Engineer: A phenylalanine sits amid the helical binding site of our target, the sulfate transporter/antisigma-factor antagonist STAS from Pseudobacteroides.

Target: MDRTNSSDIILITNTVHGNNLTICFSGYLVYQNSGLAKEKLNENYKDSDGYILDFSKVTRIDSTGFGLILNFMSKKPKNSPVVAVVCDEFIMELFKITKIDRLVPLCSSIDEALKLISK

Starting 74-residue minibinder: MSIIKEIIEMLKKLIKLDFKNDNAEEYIEILEKDGVDSAVKYIKRKKKSPEGRAGAYGFLRDFYKNAIKIFKNQ

Structure prediction before any mutation:
């Protein structure tokens, strides 16, 4: 089993939960695909009352991936809250070590995100 | 801690994440002494070597700019 193009590819989709736009990330959020990831994020973005960034299917993230999150945070409507769903303990620890969790509240499920974002 | 100091701490952690095998302490020293632009220029110069990493220096400048904007809007 080798490293394939599918292992280097990011999939970004969106759906709606309540009044919130949920943006779902799957795969790798890394420098090797950062241009594609930014393009796909822009295609899935629209102004919303709130945002859930679902990283539950992300298996790798580096500083470029975190930079993409901050770029999103800098462009969203000023008063629209954002919550991130992170399930994997290693990925969660990366958010904490980098202090990105100081900018984006973390939780472990969509249900938890809906409760946190409505507060 | 000031907003700038907090952002510098975040940048140091991200540099350690990306460059843990090599040069991270050197880049962090320049970041602390001479600021983000100097660190970016230094990392860019090091890219001439086979051990260089494309893209990492672009992230630092963009992250710094975006973080300032986010903290100021909160």
């Amino acid at each position: 089993m080798d490293r394939t193009n599918s292992s280097d590819i990011i999939l970004i989709t969106n759906t709606v939960h309540g009044n919130n736009l949920t943006i779902c990330f799957s795969g790798y959020l890394v420098y090797q695909n950062s241009g594609l990831a930014k393009e796909k994020l822009n295609e899935n973005y629209k102004d919303s009352d709130g945002y859930i960034l679902d990283f539950s299917k992300v298996t790798r993230i580096d500083s470029t991936g975190f930079g993409l999150i901050l770029n999103f945070m800098s462009k969203k409507p000023k008063n629209s809250p954002v919550v991130a769903v992170v399930c994997d303990e290693f990925i969660m620890e990366l958010f904490k070590i980098t202090k990105i969790d100081r900018l984006v509240p973390l939780c472990s499920s969509i249900d938890e995100a809906l409760k946190l974002i409505s507060k | 801690m000031s907003i700038i100091k907090e952002i510098i701490e975040m940048l140091k952690k991200l540099i350690k994440l990306d460059f843990k095998n090599d040069n991270a302490e050197e880049y962090i020293e320049i970041l602390e002494k001479d600021g983000v632009d100097s660190a970016v220029k230094y990392i860019k110069r090091k890219k001439k070597s086979p051990e260089g990493r494309a893209g990492a220096y672009g992230f630092l400048r963009d992250f710094y700019k975006n973080a300032i904007k986010i903290f100021k809007n909160q």

How do they meet?

Analyst: Binder helices 1 and 4 cover a hydrophobic patch around target Phe66, Leu70, Ile100 and Leu103. Every structure and outcome here is computed, not measured.

Engineer: Is mutating the binder's methionine 10 to leucine, lysine 13 to glutamate, aspartate 18 to leucine and asparagine 66 to glutamate a downgrade?

Analyst: Yes, a large predicted downgrade, with no reliable pose. Leucine cannot reproduce the aspartate's side-chain hydrogen bonding to target Ser63, though any of the four could contribute.

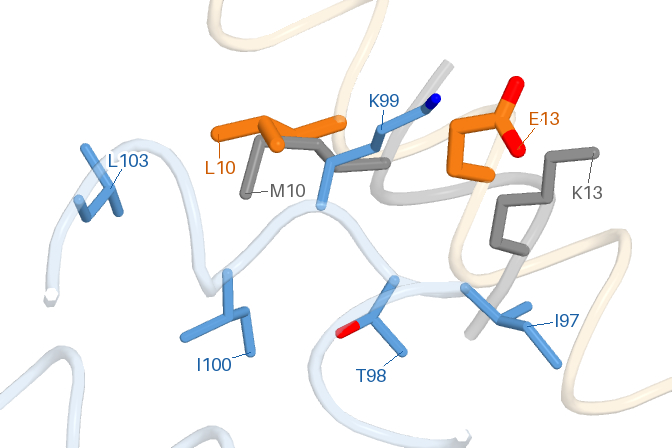
Methionine 10 to leucine and lysine 13 to glutamate near target Thr98 and Lys99, with old side chains gray, new orange and target residues blue. In every panel, a dashed line is a polar contact in that particular model; the description keeps to bonds found in a majority of the models.

Engineer: Which way does binding move with leucine 14 to valine and leucine 17 to valine?

Analyst: Sharply downward in the prediction, leaving placement uncertain. Both leucines touch target Phe66; shorter valines may not reach it.

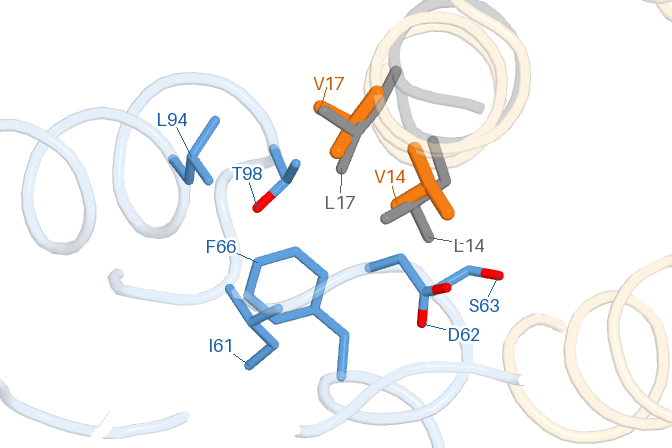
Leucines 14 and 17 to valine near target Phe66.

Engineer: Tell me what alanine 67 to serine does to affinity.

Analyst: It greatly lowers predicted affinity, and docking becomes unreliable. The alanine only grazes target Leu70, so contacts explain little; a hydroxyl may suit those hydrophobic surroundings poorly.

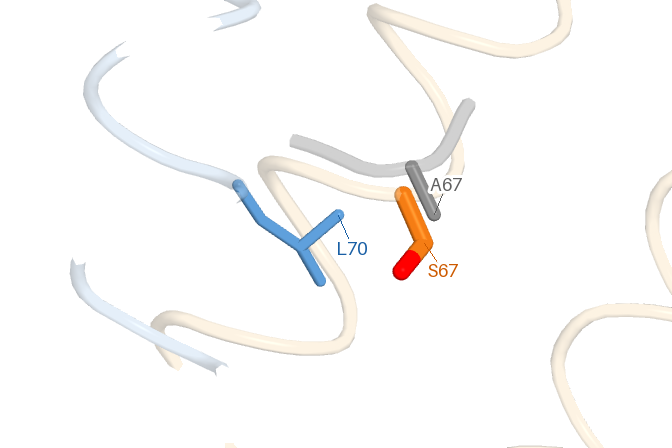
Alanine 67 to serine beside target Leu70.

Engineer: Is glutamate 6 to lysine, methionine 10 to glutamate, arginine 53 to valine and phenylalanine 59 to glutamine a step down?

Analyst: Yes, a steep predicted one, without a credible pose. Reversing the charge that pairs with target Arg102 and making two hydrophobic contacts polar are plausible causes.

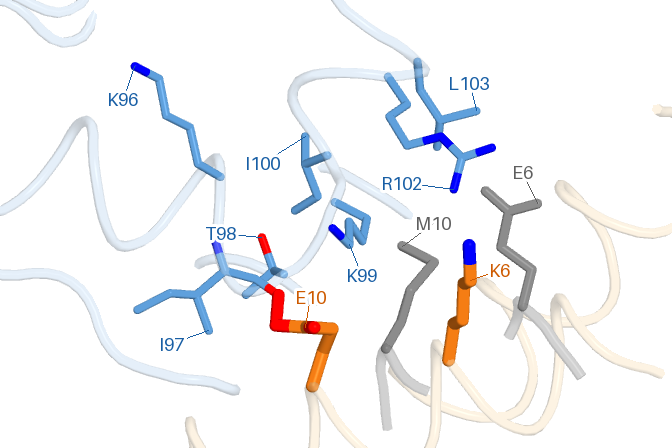
Methionine 10 to glutamate and glutamate 6 to lysine near target Ile100 and Arg102.

Engineer: Where does binding go with aspartate 22, asparagine 23 and aspartate 34 all to glutamate, plus phenylalanine 71 to lysine?

Analyst: Far downward, with no dependable modelled complex. Only the phenylalanine has a steady contact, target Leu103, making charge there the suspect.

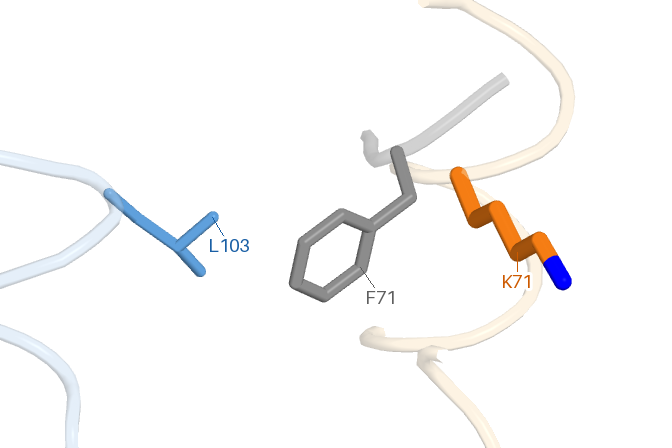
Phenylalanine 71 to lysine beside target Leu103.

Engineer: What do phenylalanine 59 to tyrosine, phenylalanine 63 to methionine, asparagine 66 to histidine and lysine 69 to aspartate do to affinity?

Analyst: Predicted affinity plunges, and placement is unresolved. This mutant alters helix 4's contacts from target Ser63 to Ser74, so no single cause emerges.

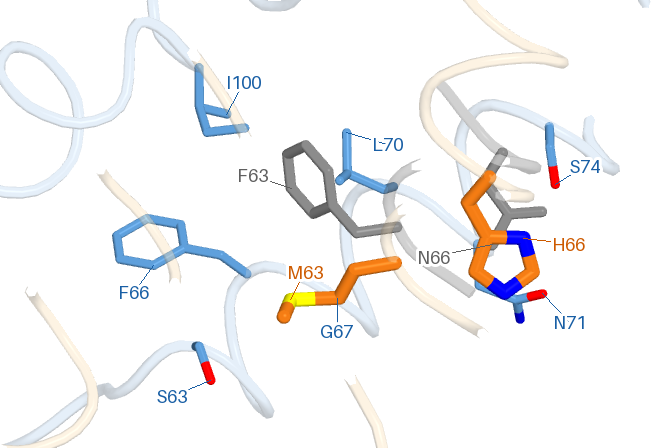
Asparagine 66 to histidine and phenylalanine 63 to methionine near target Leu70 and Ser74.

Engineer: Should leucine 17 to tryptophan count as a downgrade?

Analyst: Yes, a predicted downgrade. The ring keeps target Asp62 and Phe66 and adds Ser63, Leu94 and Thr98. It touches more, but perhaps fits less comfortably.

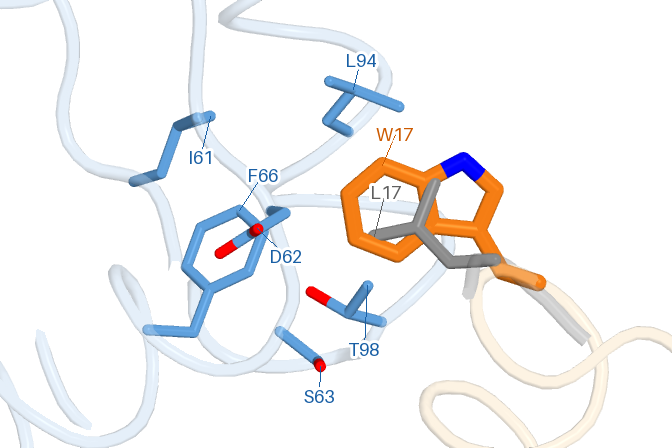
Leucine 17 to tryptophan near target Phe66 and Leu94.

Engineer: Which direction does alanine 56 to serine take binding?

Analyst: Upward in the prediction, making this mutant the baseline. This loop position, previously without a steady partner, now rests against target Tyr31, possibly extending the interface.

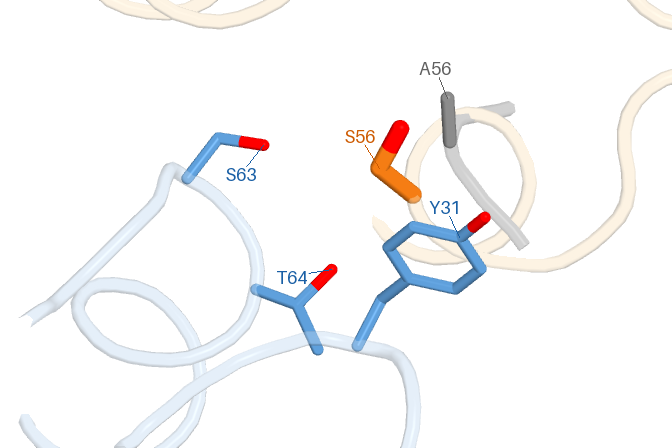
Alanine 56 to serine near target Tyr31.

Engineer: How do glutamate 9 to lysine and phenylalanine 63 to tyrosine affect affinity?

Analyst: They greatly lower expected affinity, leaving no trustworthy pose. Tyrosine may bury a hydroxyl against target Leu70 and Ile100, while lysine may repel target Lys99.

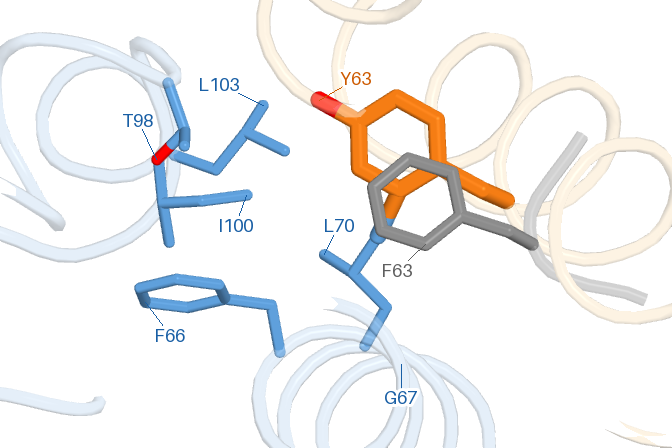
Phenylalanine 63 to tyrosine near target Phe66, Leu70 and Ile100.

Engineer: Is lysine 13 to alanine, lysine 41 to serine, glutamate 51 to serine and isoleucine 70 to valine a downgrade?

Analyst: No, a predicted upgrade, and all four join the baseline. Binder Val70 keeps target Leu70, Met73 and Ser74 and adds Leu103. Binder Ala13 keeps target Thr98 but loses Ile97, and binder Phe63 loses target Phe66. Neither serine makes steady contact. Valine may fit better, but its effect isn't isolated.

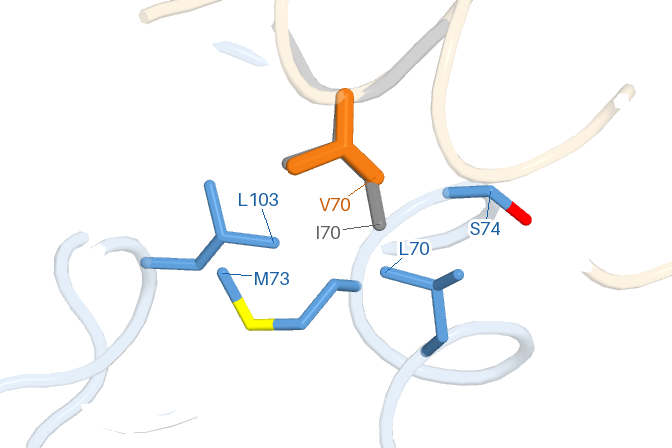
Isoleucine 70 to valine near target Met73 and Leu103.

Engineer: Where does binding move with glutamate 6 to arginine, alanine 13 to asparagine, valine 70 to isoleucine and phenylalanine 71 to leucine?

Analyst: Downward, as modelled. Asparagine gains a hydrogen bond to target Ile97's backbone and leucine retains target Leu103. Losing the salt bridge to target Arg102 and valine's Leu103 contact may outweigh that.

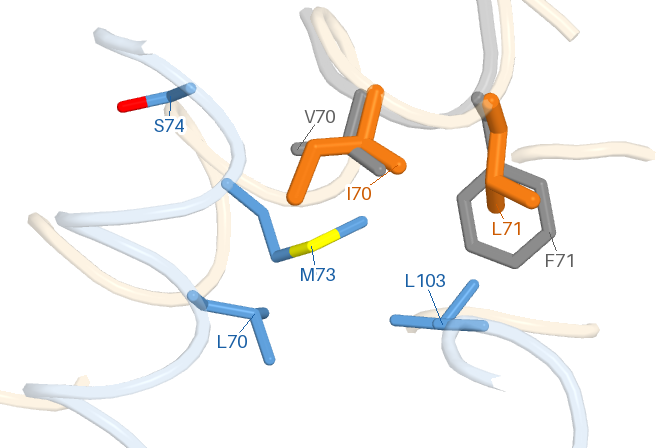
Valine 70 to isoleucine and phenylalanine 71 to leucine near target Leu103.

Engineer: What happens to affinity with leucine 14 to valine, serine 56 to lysine, alanine 67 to threonine and phenylalanine 71 to asparagine?

Analyst: Computed affinity drops heavily, without a settled pose. Packing against target Phe66 and Leu103 may suffer, and threonine, like serine earlier, puts a hydroxyl near target Leu70.

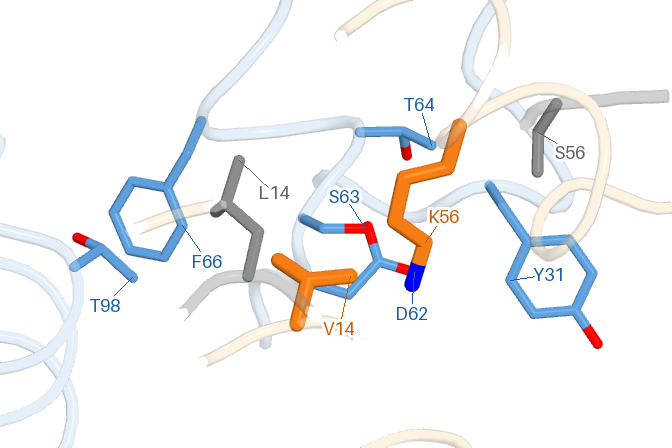
Leucine 14 to valine and serine 56 to lysine, overlaid on the earlier pose, near target Tyr31 and Phe66.

Engineer: Is asparagine 23 to aspartate with aspartate 34 to glutamate a step backward?

Analyst: No, a predicted improvement, and both enter the baseline. Neither helix 2 position steadily touches the target before or after, and binder Leu14 loses target Phe66, so contacts don't explain it.

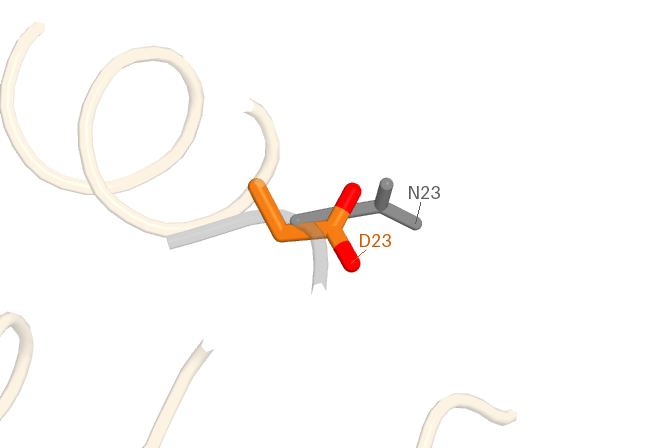
Asparagine 23 to aspartate, with no target residue close enough to draw.

Engineer: Which way do lysine 5 to glutamate, glutamate 9 to serine, methionine 10 to serine and tyrosine 42 to arginine send binding?

Analyst: Far downward in the prediction. Binder Ser10 hydrogen-bonds to target Thr98's backbone but gives up methionine's packing against target Lys99 and Leu103, probably a poor trade. The other mutated positions' contacts are unchanged.

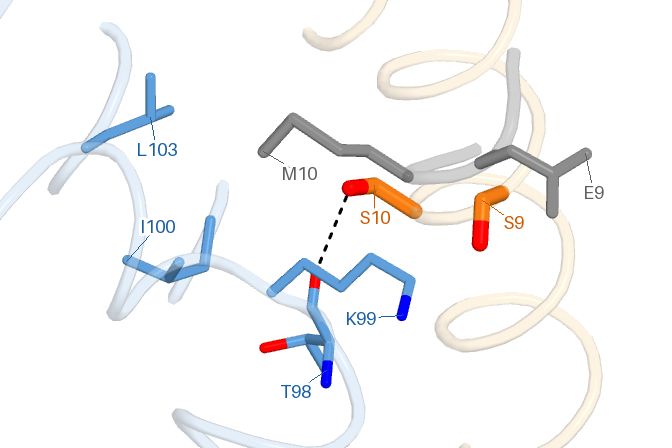
Methionine 10 and glutamate 9 to serine near target Thr98 and Lys99.

Engineer: Tell me what methionine 10 to phenylalanine, leucine 14 to alanine, asparagine 66 to lysine and valine 70 to isoleucine do to affinity.

Analyst: They lower predicted affinity drastically, and no convincing complex emerges. Phenylalanine might crowd target Leu103 while alanine leaves a gap by target Thr98.

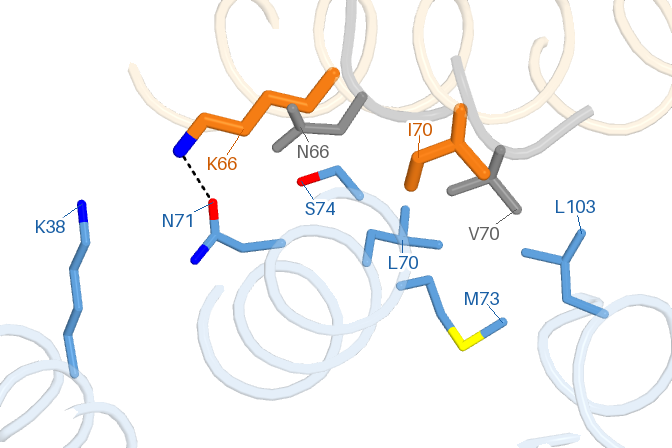
Valine 70 to isoleucine and asparagine 66 to lysine near target Leu70 and Ser74.

Engineer: Is arginine 53 to isoleucine a downgrade?

Analyst: Yes, a large predicted one. Though it lacks steady contacts in the starting design, the baseline's Arg53 forms a salt bridge with target Asp62 and hydrogen bonds with target Ser63 and Tyr31. Isoleucine merely lies against target Tyr31 and Thr64, suggesting that the polar network matters.

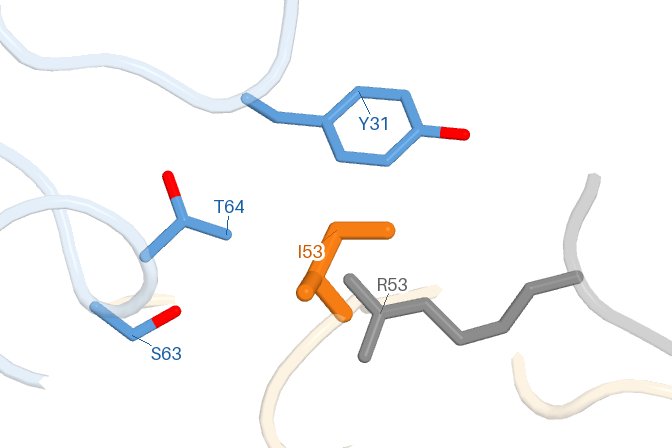
Arginine 53 to isoleucine near target Tyr31 and Thr64, with the old binder overlaid on the new pose.

Engineer: Where does binding head with methionine 10 to leucine, glycine 52 to serine, asparagine 66 to glutamate and valine 70 to isoleucine?

Analyst: Steeply downward, as predicted, with placement uncertain. The glycine's backbone hydrogen-bonds to target Tyr31, so serine might distort that loop, but the other three mutations also alter interface residues.

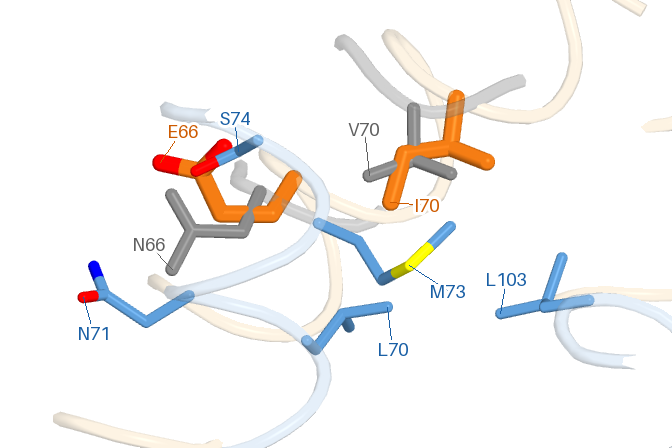
Valine 70 to isoleucine and asparagine 66 to glutamate near target Leu70 and Ser74.

Engineer: What do aspartate 18 to threonine, tyrosine 57 to arginine, asparagine 66 to aspartate and phenylalanine 71 to histidine do to affinity?

Analyst: They leave predicted affinity about unchanged, so the baseline stays. Threonine keeps the hydrogen bond to target Ser63, aspartate bonds to target Asn71 instead of Ser74, and histidine still covers target Leu103. Arginine loses only a glancing contact, so the replacements apparently do similar jobs.

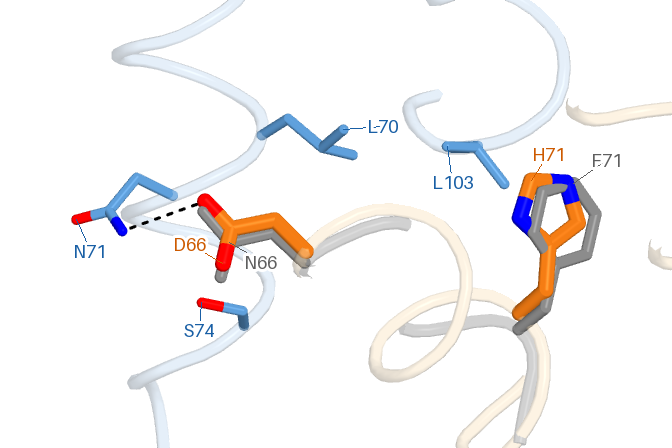
Asparagine 66 to aspartate and phenylalanine 71 to histidine near target Asn71 and Leu103.

Engineer: Is glutamate 6 to glutamine, leucine 14 to tyrosine, serine 51 to tyrosine and lysine 69 to asparagine a downgrade?

Analyst: Yes, a severe predicted one. Binder Tyr14 reaches target Phe66, but the mutant loses the salt bridge to target Arg102 and hydrogen bonds to target Tyr31 and Ser74, which may cost more.

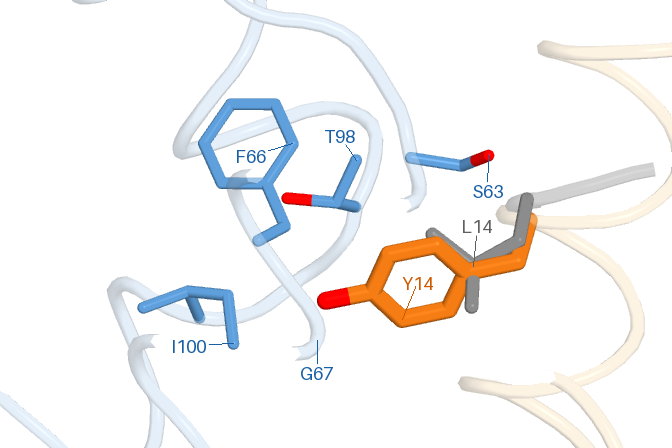
Leucine 14 to tyrosine near target Phe66 and Thr98.

Engineer: Which design comes out best?

Analyst: The current baseline, predicted to be far better than the start. It carries lysine 13 to alanine, asparagine 23 to aspartate, aspartate 34 to glutamate, isoleucine 70 to valine, and lysine 41, glutamate 51 and alanine 56 each to serine.

Its sequence: MSIIKEIIEMLKALIKLDFKNDDAEEYIEILEKEGVDSAVSYIKRKKKSPSGRAGSYGFLRDFYKNAIKVFKNQ

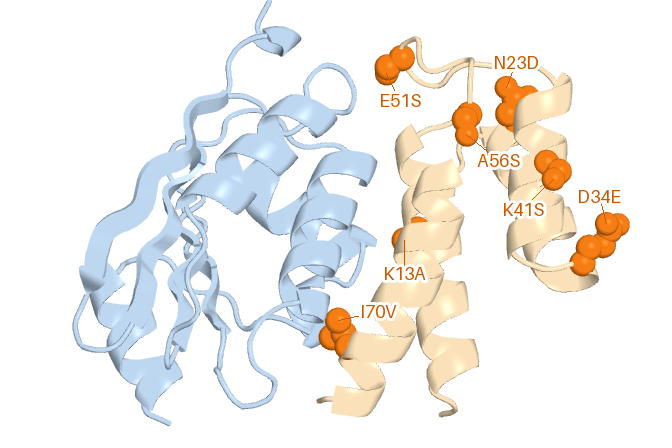
The final complex, target pale blue and binder pale orange, with mutated side chains as orange spheres.

Engineer: What does this target want from a binder?

Analyst: The predictions favor closely fitted hydrophobic side chains: binder Met10, Leu14 and Leu17 on helix 1, and Phe59, Phe63, Val70 and Phe71 on helix 4, beside a small Ala67. Around them, they favor binder Glu6 pairing with target Arg102, and binder Arg53 pairing with target Asp62 while its loop backbone bonds to target Tyr31. Binder Asp18 hydrogen-bonds to target Ser63, and binder Asn66 and Lys69 to target Ser74. Binder positions 18, 66 and 71 seem to accept replacements that preserve similar contacts.

Single mutations argue against tryptophan at binder position 17, isoleucine at 53 and serine at 67. Less certainly, since those mutations come in groups, the predictions disfavor shortening the helix 1 leucines, charging the hydrophobic face or removing the acid opposite target Arg102.